# Shaping a nanobody against a Fido domain-containing protein

The binder covered a patch of a Fido domain-containing protein formed by a helix near the N-terminus, the loops on either side of it, and helical segments from later in the chain. The design was a 125-residue nanobody, numbered here sequentially rather than by an antibody scheme. All structures and binding effects below were computed, not measured.

Target sequence: MTVHYLSGEEILVAGSIASGFTLTVGEPAQFEANVARPATSMFGEDAFPDLWTKAAALLHAFATTQTLLDGNKRTAWAAAWTFLIFNGEVPLWWSAKLMDAYAERFMLQVAAGDLTVEQIATRLHEQAPRY

Starting nanobody: QVQLQESGGGLVQAGGSLRLSCAASGRTESIALTGWFRQAPGKEREFVATIFRKRDITYYTDSVKGRFTISRDNAKNTVYLQMNSLKPDDTAVYYCAALAVLRDSSGRLYVREYWGQGTQVTVSS

Predicted complex (target, then binder):
Amino acid sequence: MTVHYLSGEEILVAGSIASGFTLTVGEPAQFEANVARPATSMFGEDAFPDLWTKAAALLHAFATTQTLLDGNKRTAWAAAWTFLIFNGEVPLWWSAKLMDAYAERFMLQVAAGDLTVEQIATRLHEQAPRY
Amino acid sequence: QVQLQESGGGLVQAGGSLRLSCAASGRTESIALTGWFRQAPGKEREFVATIFRKRDITYYTDSVKGRFTISRDNAKNTVYLQMNSLKPDDTAVYYCAALAVLRDSSGRLYVREYWGQGTQVTVSS
């Protein structure tokens, strides 16, 4: 299966929708590193081997690094679900729920460094809408 | 700089169809997402549909699913909204909006939104 990775532009527009305001990158090098994180490969193997851990890696990167002047947690949330939508794990209509389904308490835990990528992946899977 | 111009609005009987166009000019390559919004009298502006510039990924509000179709022609820098099975509740001013990703003088990426002036759609019973 070919994985469809998000561009920085796609992440910024998804995050702007989820945040309710337009975004600005404050840390360009970290931003590019965050965008590339889900595709990380080590010794010829994916560091994040499935779509849920790839989405969680993207979420974790944006939630913990303050790469945007504002809207980091909402962008982390939006990027993860947009990634899952682009890869067919979540229905296309789910995007209308990005703002309504935002899990503030969960995202505060992620931003505080309290959750691993694996724990985040599990929680995203549990919260995913049913088909 | 991006400018958006809507066209195609008008008066139509319930059950009829209209196609709206949103023509973009200026730095159109910077547009990442284009959408349609509408505002009925006395109501807040509401989301209708969006489409990504480089992906065949669309989103619709529930009340228009199956009746409205958003599409794009990137060569013409134009996004369309085909509206079928129109209802009086679809009466509103329809706005085209775009989110563009731009770079400032220091190289930072930022998002800017652009809006058209709107086109009136009136659906009579």

At the outset, the nanobody's CDR1 rested on target Val13 and Ile17. CDR2 reached across target Glu10, Phe86 and Leu92, while CDR3 ran alongside the target loop from Thr22 to Val25. Each variant was made from the best design so far, called the working design, and compared with it.

## 1. R112T

The R112T mutation in CDR3 was flagged as a predicted gain in affinity and entered the working design. Arginine had only grazed target Thr22, and threonine did the same, so the contacts did not explain the gain. Threonine favours extended backbones and may have steadied this stretch of the nanobody.

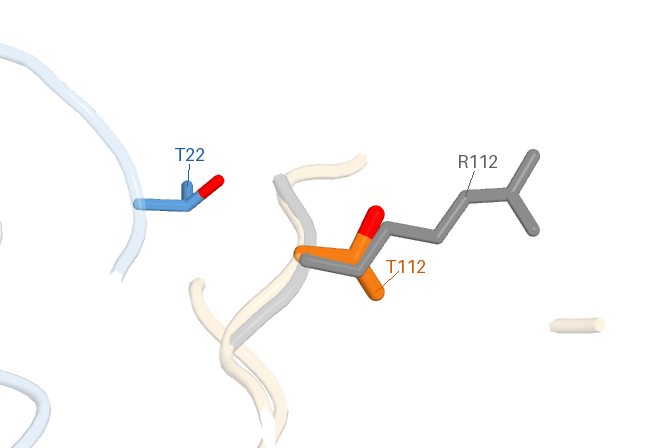
R112T beside target Thr22, with the old side chain in gray, the new one in orange and target residues in blue. In every panel, a dashed line is a polar contact in that particular model; only those that persist from model to model count as bonds in the text.

## 2. F52K and V111M

Computed against the working design, F52K with V111M was strongly negative for binding, and both were discarded. Phe52 in CDR2 had lain against target Glu10, Val13 and Phe86. Val111 in CDR3 had touched target Leu12, Thr22 and Leu23, forming backbone hydrogen bonds to the last two.

The variant could not be placed reliably on the target. A charged lysine may have suited the hydrophobic patch poorly, or a flexible methionine may have loosened the backbone pairing. Their effects could not be separated.

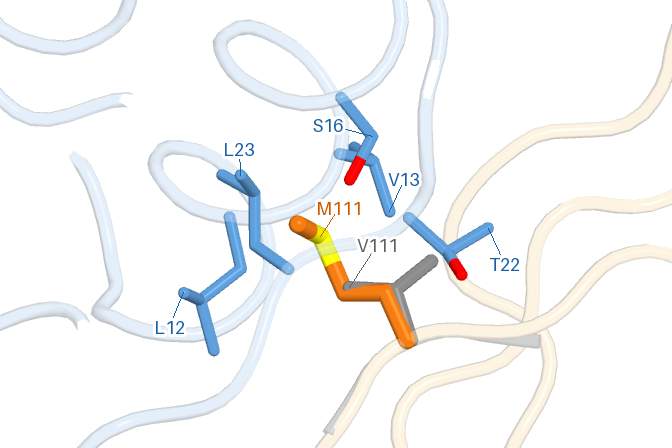
V111M, with the variant laid onto the earlier design's pose, among target Leu12, Val13, Ser16, Thr22 and Leu23.

## 3. V101N

Under the V101N variant, interaction with the target was predicted to be heavily disfavoured, so valine stayed. This CDR3 residue had rested against Glu9 on the target helix, and with asparagine no dependable binding geometry emerged. Burying a polar amide costs energy unless it finds hydrogen-bond partners, which may explain the loss.

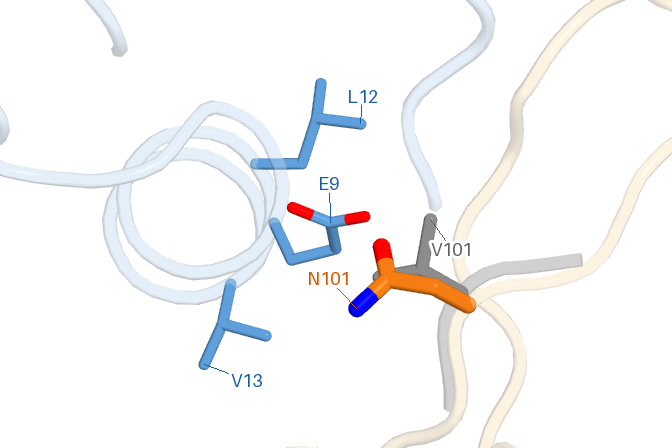
V101N near target Glu9, Leu12 and Val13.

## 4. T58V

T58V in CDR2 registered as making little difference to predicted affinity and was not adopted. Threonine and valine have nearly the same shape, and each only brushed target Leu92. The threonine hydroxyl apparently contributed little.

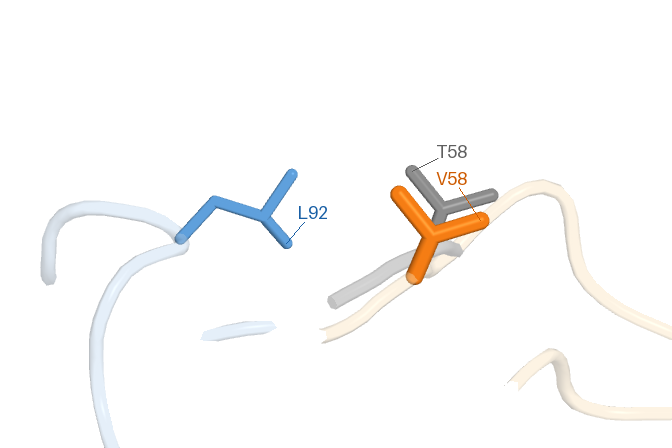
T58V beside target Leu92.

## 5. A32V

The computed outcome of A32V was positive for binding, and it joined Thr112 in the working design. Ala32 in CDR1 had reached only target Val13, whereas valine also met Glu9 and Glu10. Its two extra methyl groups probably filled space along the helix, where even glutamates offer nonpolar stems to pack against.

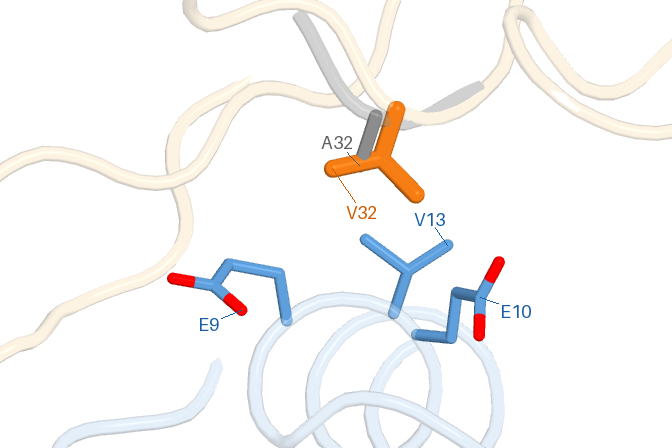
A32V with target Glu9, Glu10 and Val13.

## 6. R55F

With R55F, the modelled interaction was sharply disfavoured, and the mutation was rejected. Arg55 in CDR2 had made a salt bridge with target Glu10, donated a hydrogen bond to the backbone of Tyr5, and leaned on Phe86. A phenyl ring can supply neither polar interaction, which probably explains why the variant's position on the target became uncertain.

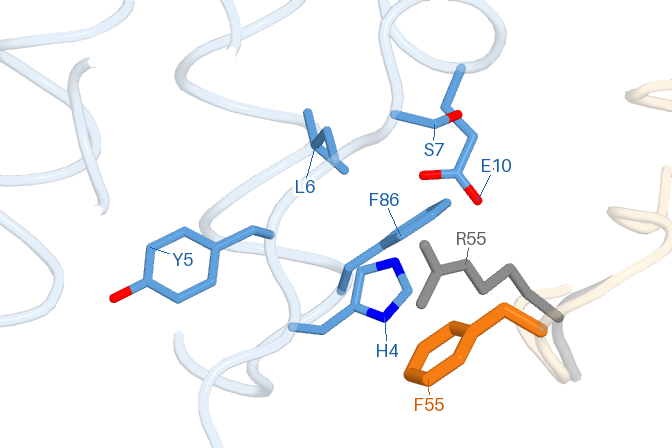
R55F amid target His4, Tyr5, Leu6, Ser7, Glu10 and Phe86.

## 7. V32Y

V32Y was marked as a large predicted loss of affinity, and the working design kept valine. In place of valine's fit against target Glu9, Glu10 and Val13, tyrosine gave no trustworthy model of the complex. Taken with the alanine result, this suggested room for a small branched side chain but not for an aromatic ring.

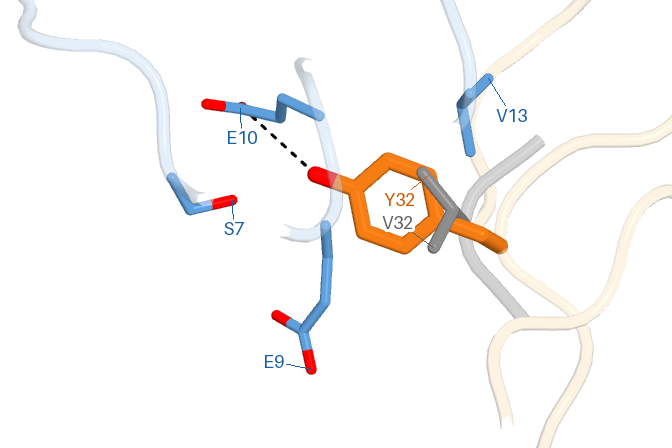
V32Y near target Ser7, Glu9, Glu10 and Val13.

## 8. Y110I

Relative to the working design, Y110I was computed to be much worse for binding and was dropped. Both side chains at this CDR3 position lay against target Thr24, and nanobody Val111 even gained a contact with target Ser16. The contacts therefore left the loss unexplained, although a flat ring may support this loop better than a branched side chain does.

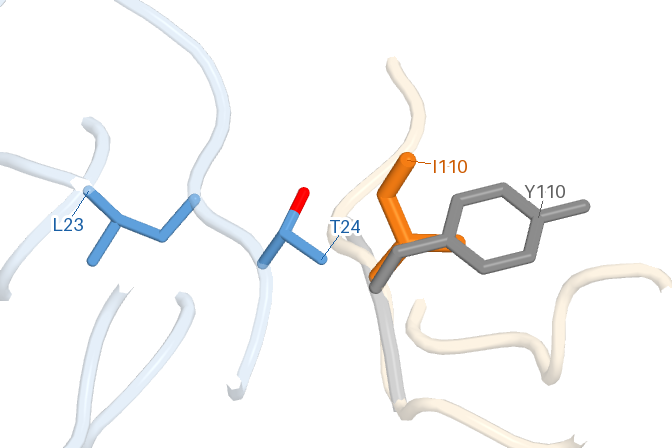
Y110I beside target Leu23 and Thr24.

## 9. R55Y

Under R55Y, binding was expected to be strongly disfavoured, so arginine remained. Tyrosine touched target His4, Glu10 and Phe86 and hydrogen-bonded to Glu10, but the salt bridge and the bond to the Tyr5 backbone were gone. Elsewhere, nanobody Val32 lost its contact with target Glu10, and nanobody Leu109 its packing against target Val25. A neutral hydrogen bond seemed a poor substitute for arginine's charge and reach.

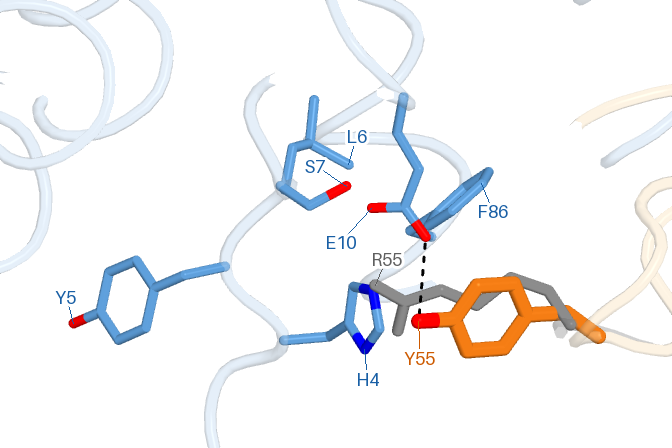
R55Y amid target His4, Tyr5, Leu6, Ser7, Glu10 and Phe86.

## 10. R108Y

R108Y in CDR3 was flagged for a steep fall in predicted affinity and was set aside. Arginine had skimmed target Val25, Gly26 and Leu69. Tyrosine settled against target Pro28 instead, while the neighbouring nanobody Leu109 stopped packing against target Val25. The new ring contact may have come at the cost of the loop's fit.

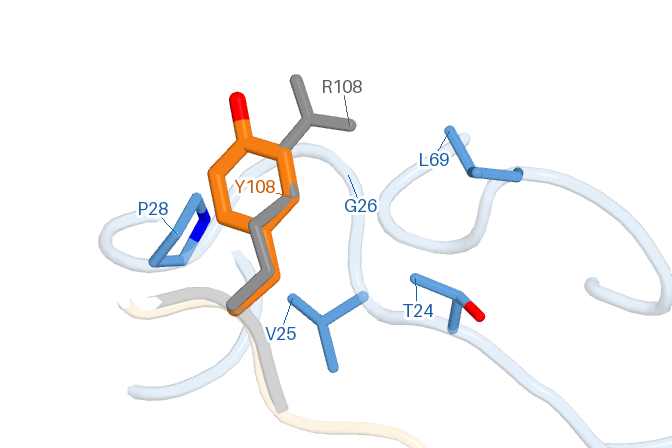
R108Y with target Thr24, Val25, Gly26, Pro28 and Leu69.

## 11. F52I

The calculation for F52I came out negative for binding, and phenylalanine was retained. In the working design at this stage, Phe52 packed only against target Phe86, and isoleucine kept that contact. The partner was unchanged, but a smaller, non-aromatic side chain may have covered its ring less well.

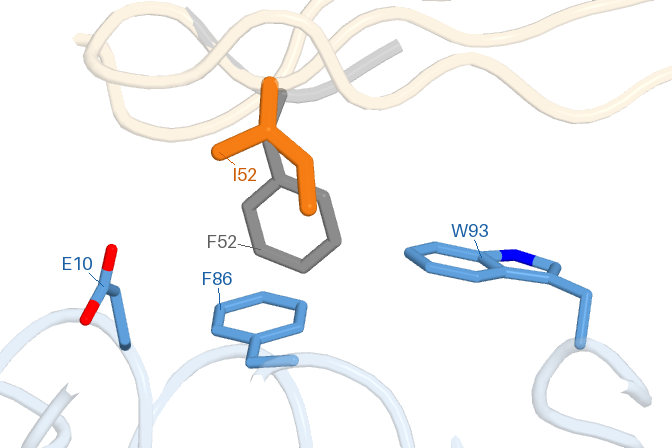
F52I near target Glu10, Phe86 and Trp93.

## 12. Y59H and L109F

In the variant combining Y59H and L109F, interaction was predicted to be greatly disfavoured, and neither mutation was kept. Position 59 in CDR2 exchanged glancing contacts with target Ile85 and Ser95 for one with Leu92. In CDR3, Phe109 kept leucine's contact with target Leu12 and its backbone hydrogen bond to Val25, but no longer packed against Val25.

Nanobody Arg108 gained a contact with target Gly26, while nanobody Val111 lost its backbone hydrogen bond to target Thr22. These shifts suggested a disturbed CDR3, though neither mutation was tested alone.

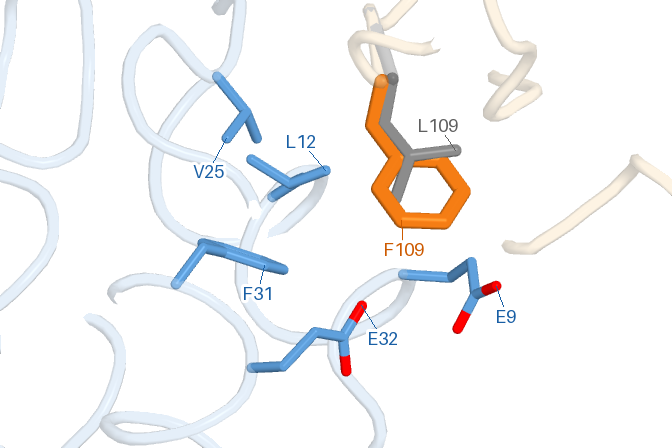
L109F with target Glu9, Leu12, Val25, Phe31 and Glu32.

## 13. F52W and Y110H

F52W with Y110H registered as a large predicted gain in affinity, and both entered the working design. Where Phe52 had met only target Phe86, tryptophan spanned Glu10, Val13 and Phe86. His110 made only light contact with target Leu23 and Thr24, whereas tyrosine had packed against Thr24.

The broad indole ring, bridging two target helices, offered a plausible explanation. Histidine also preserved a flat ring at position 110, however, and the gain could be credited only to the pair.

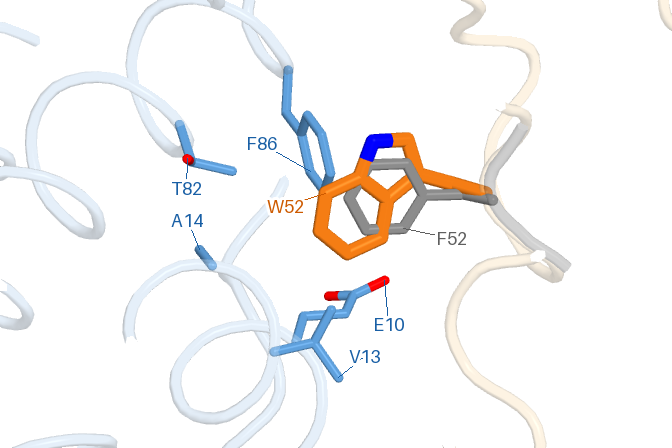
F52W among target Glu10, Val13, Ala14, Thr82 and Phe86.

## 14. R55H

Compared with the new working design, R55H was computed to weaken binding and was not retained. Histidine hydrogen-bonded to target Glu10 and rested on Phe86, and nanobody Val111 picked up a contact with target Ser16. Yet histidine, shorter and usually neutral, made neither the salt bridge nor the bond to the target's Tyr5 backbone. As with the other rings tried here, losing these interactions probably accounted for the decline.

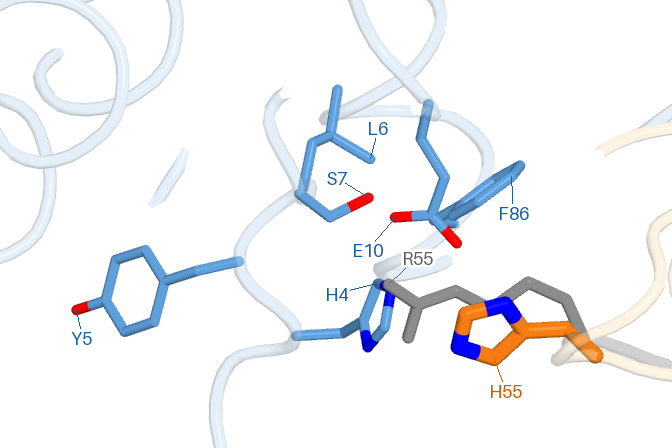
R55H amid target His4, Tyr5, Leu6, Ser7, Glu10 and Phe86.

## 15. T58S and S105P

Under T58S with S105P, the modelled interaction was essentially unaffected, and the working design stood. Serine at position 58 gave up threonine's faint contact with target Leu92. Position 105 in CDR3 had no lasting contact with the target as either serine or proline. Both sites appeared peripheral to the interface.

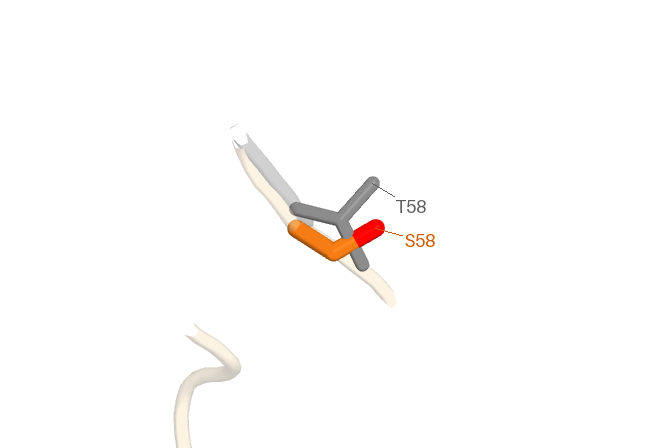
T58S, with no target residue close enough to be drawn.

## 16. K54R

K54R in CDR2 was marked as roughly neutral for predicted affinity, so lysine stayed. Both side chains are long and positively charged, and both merely grazed target Glu10. Swapping one for the other apparently added nothing at that distance.

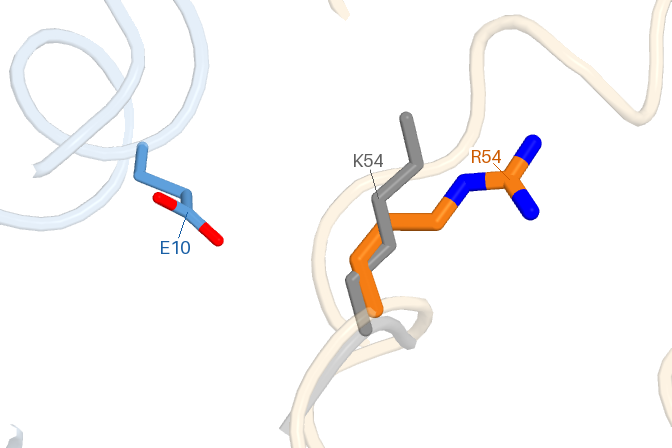
K54R beside target Glu10.

## The resulting design

The best design came from variant 13 and carried A32V, F52W, Y110H and R112T. It was predicted to bind far better than the starting nanobody, and its interface was modelled with confidence.

Final nanobody: QVQLQESGGGLVQAGGSLRLSCAASGRTESIVLTGWFRQAPGKEREFVATIWRKRDITYYTDSVKGRFTISRDNAKNTVYLQMNSLKPDDTAVYYCAALAVLRDSSGRLHVTEYWGQGTQVTVSS

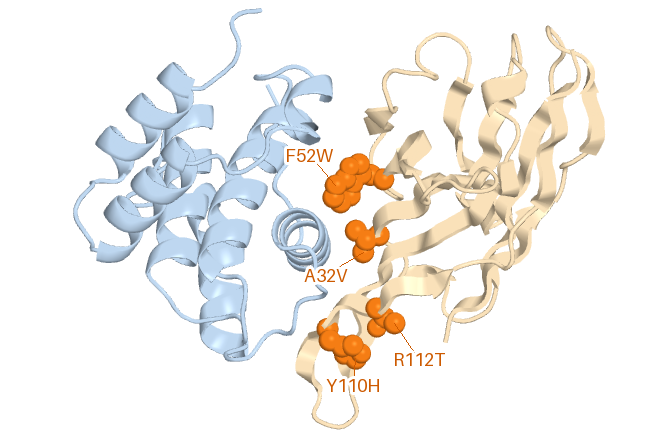
The whole final complex, with the target in pale blue, the nanobody in pale orange and side chains that differ from the start as orange spheres.

## What this target wants from a binder

Along the target helix bearing Glu9, Glu10, Leu12 and Val13, the predictions favoured close nonpolar packing. Valine suited nanobody positions 32 and 101, with Leu33 and Leu99 also covering target Val13. Over target Phe86 they favoured an aromatic residue at position 52, and the best design paired tryptophan there with histidine at 110. They consistently preferred arginine at position 55, which could engage both target Glu10 and the Tyr5 backbone.

Along the target loop from Thr22 to Val25, the predictions favoured keeping nanobody Leu109 and Val111, whose backbones paired with target Val25 and Leu23. They also preferred Thr112 to arginine, for reasons the contacts did not reveal. Nanobody positions 54, 58 and 105 tolerated the changes tried but offered no gain.

The predictions argued against a bulky ring at position 32, a polar amide at 101, isoleucine at 52 or 110, tyrosine at 108, and any of the tested rings in place of Arg55.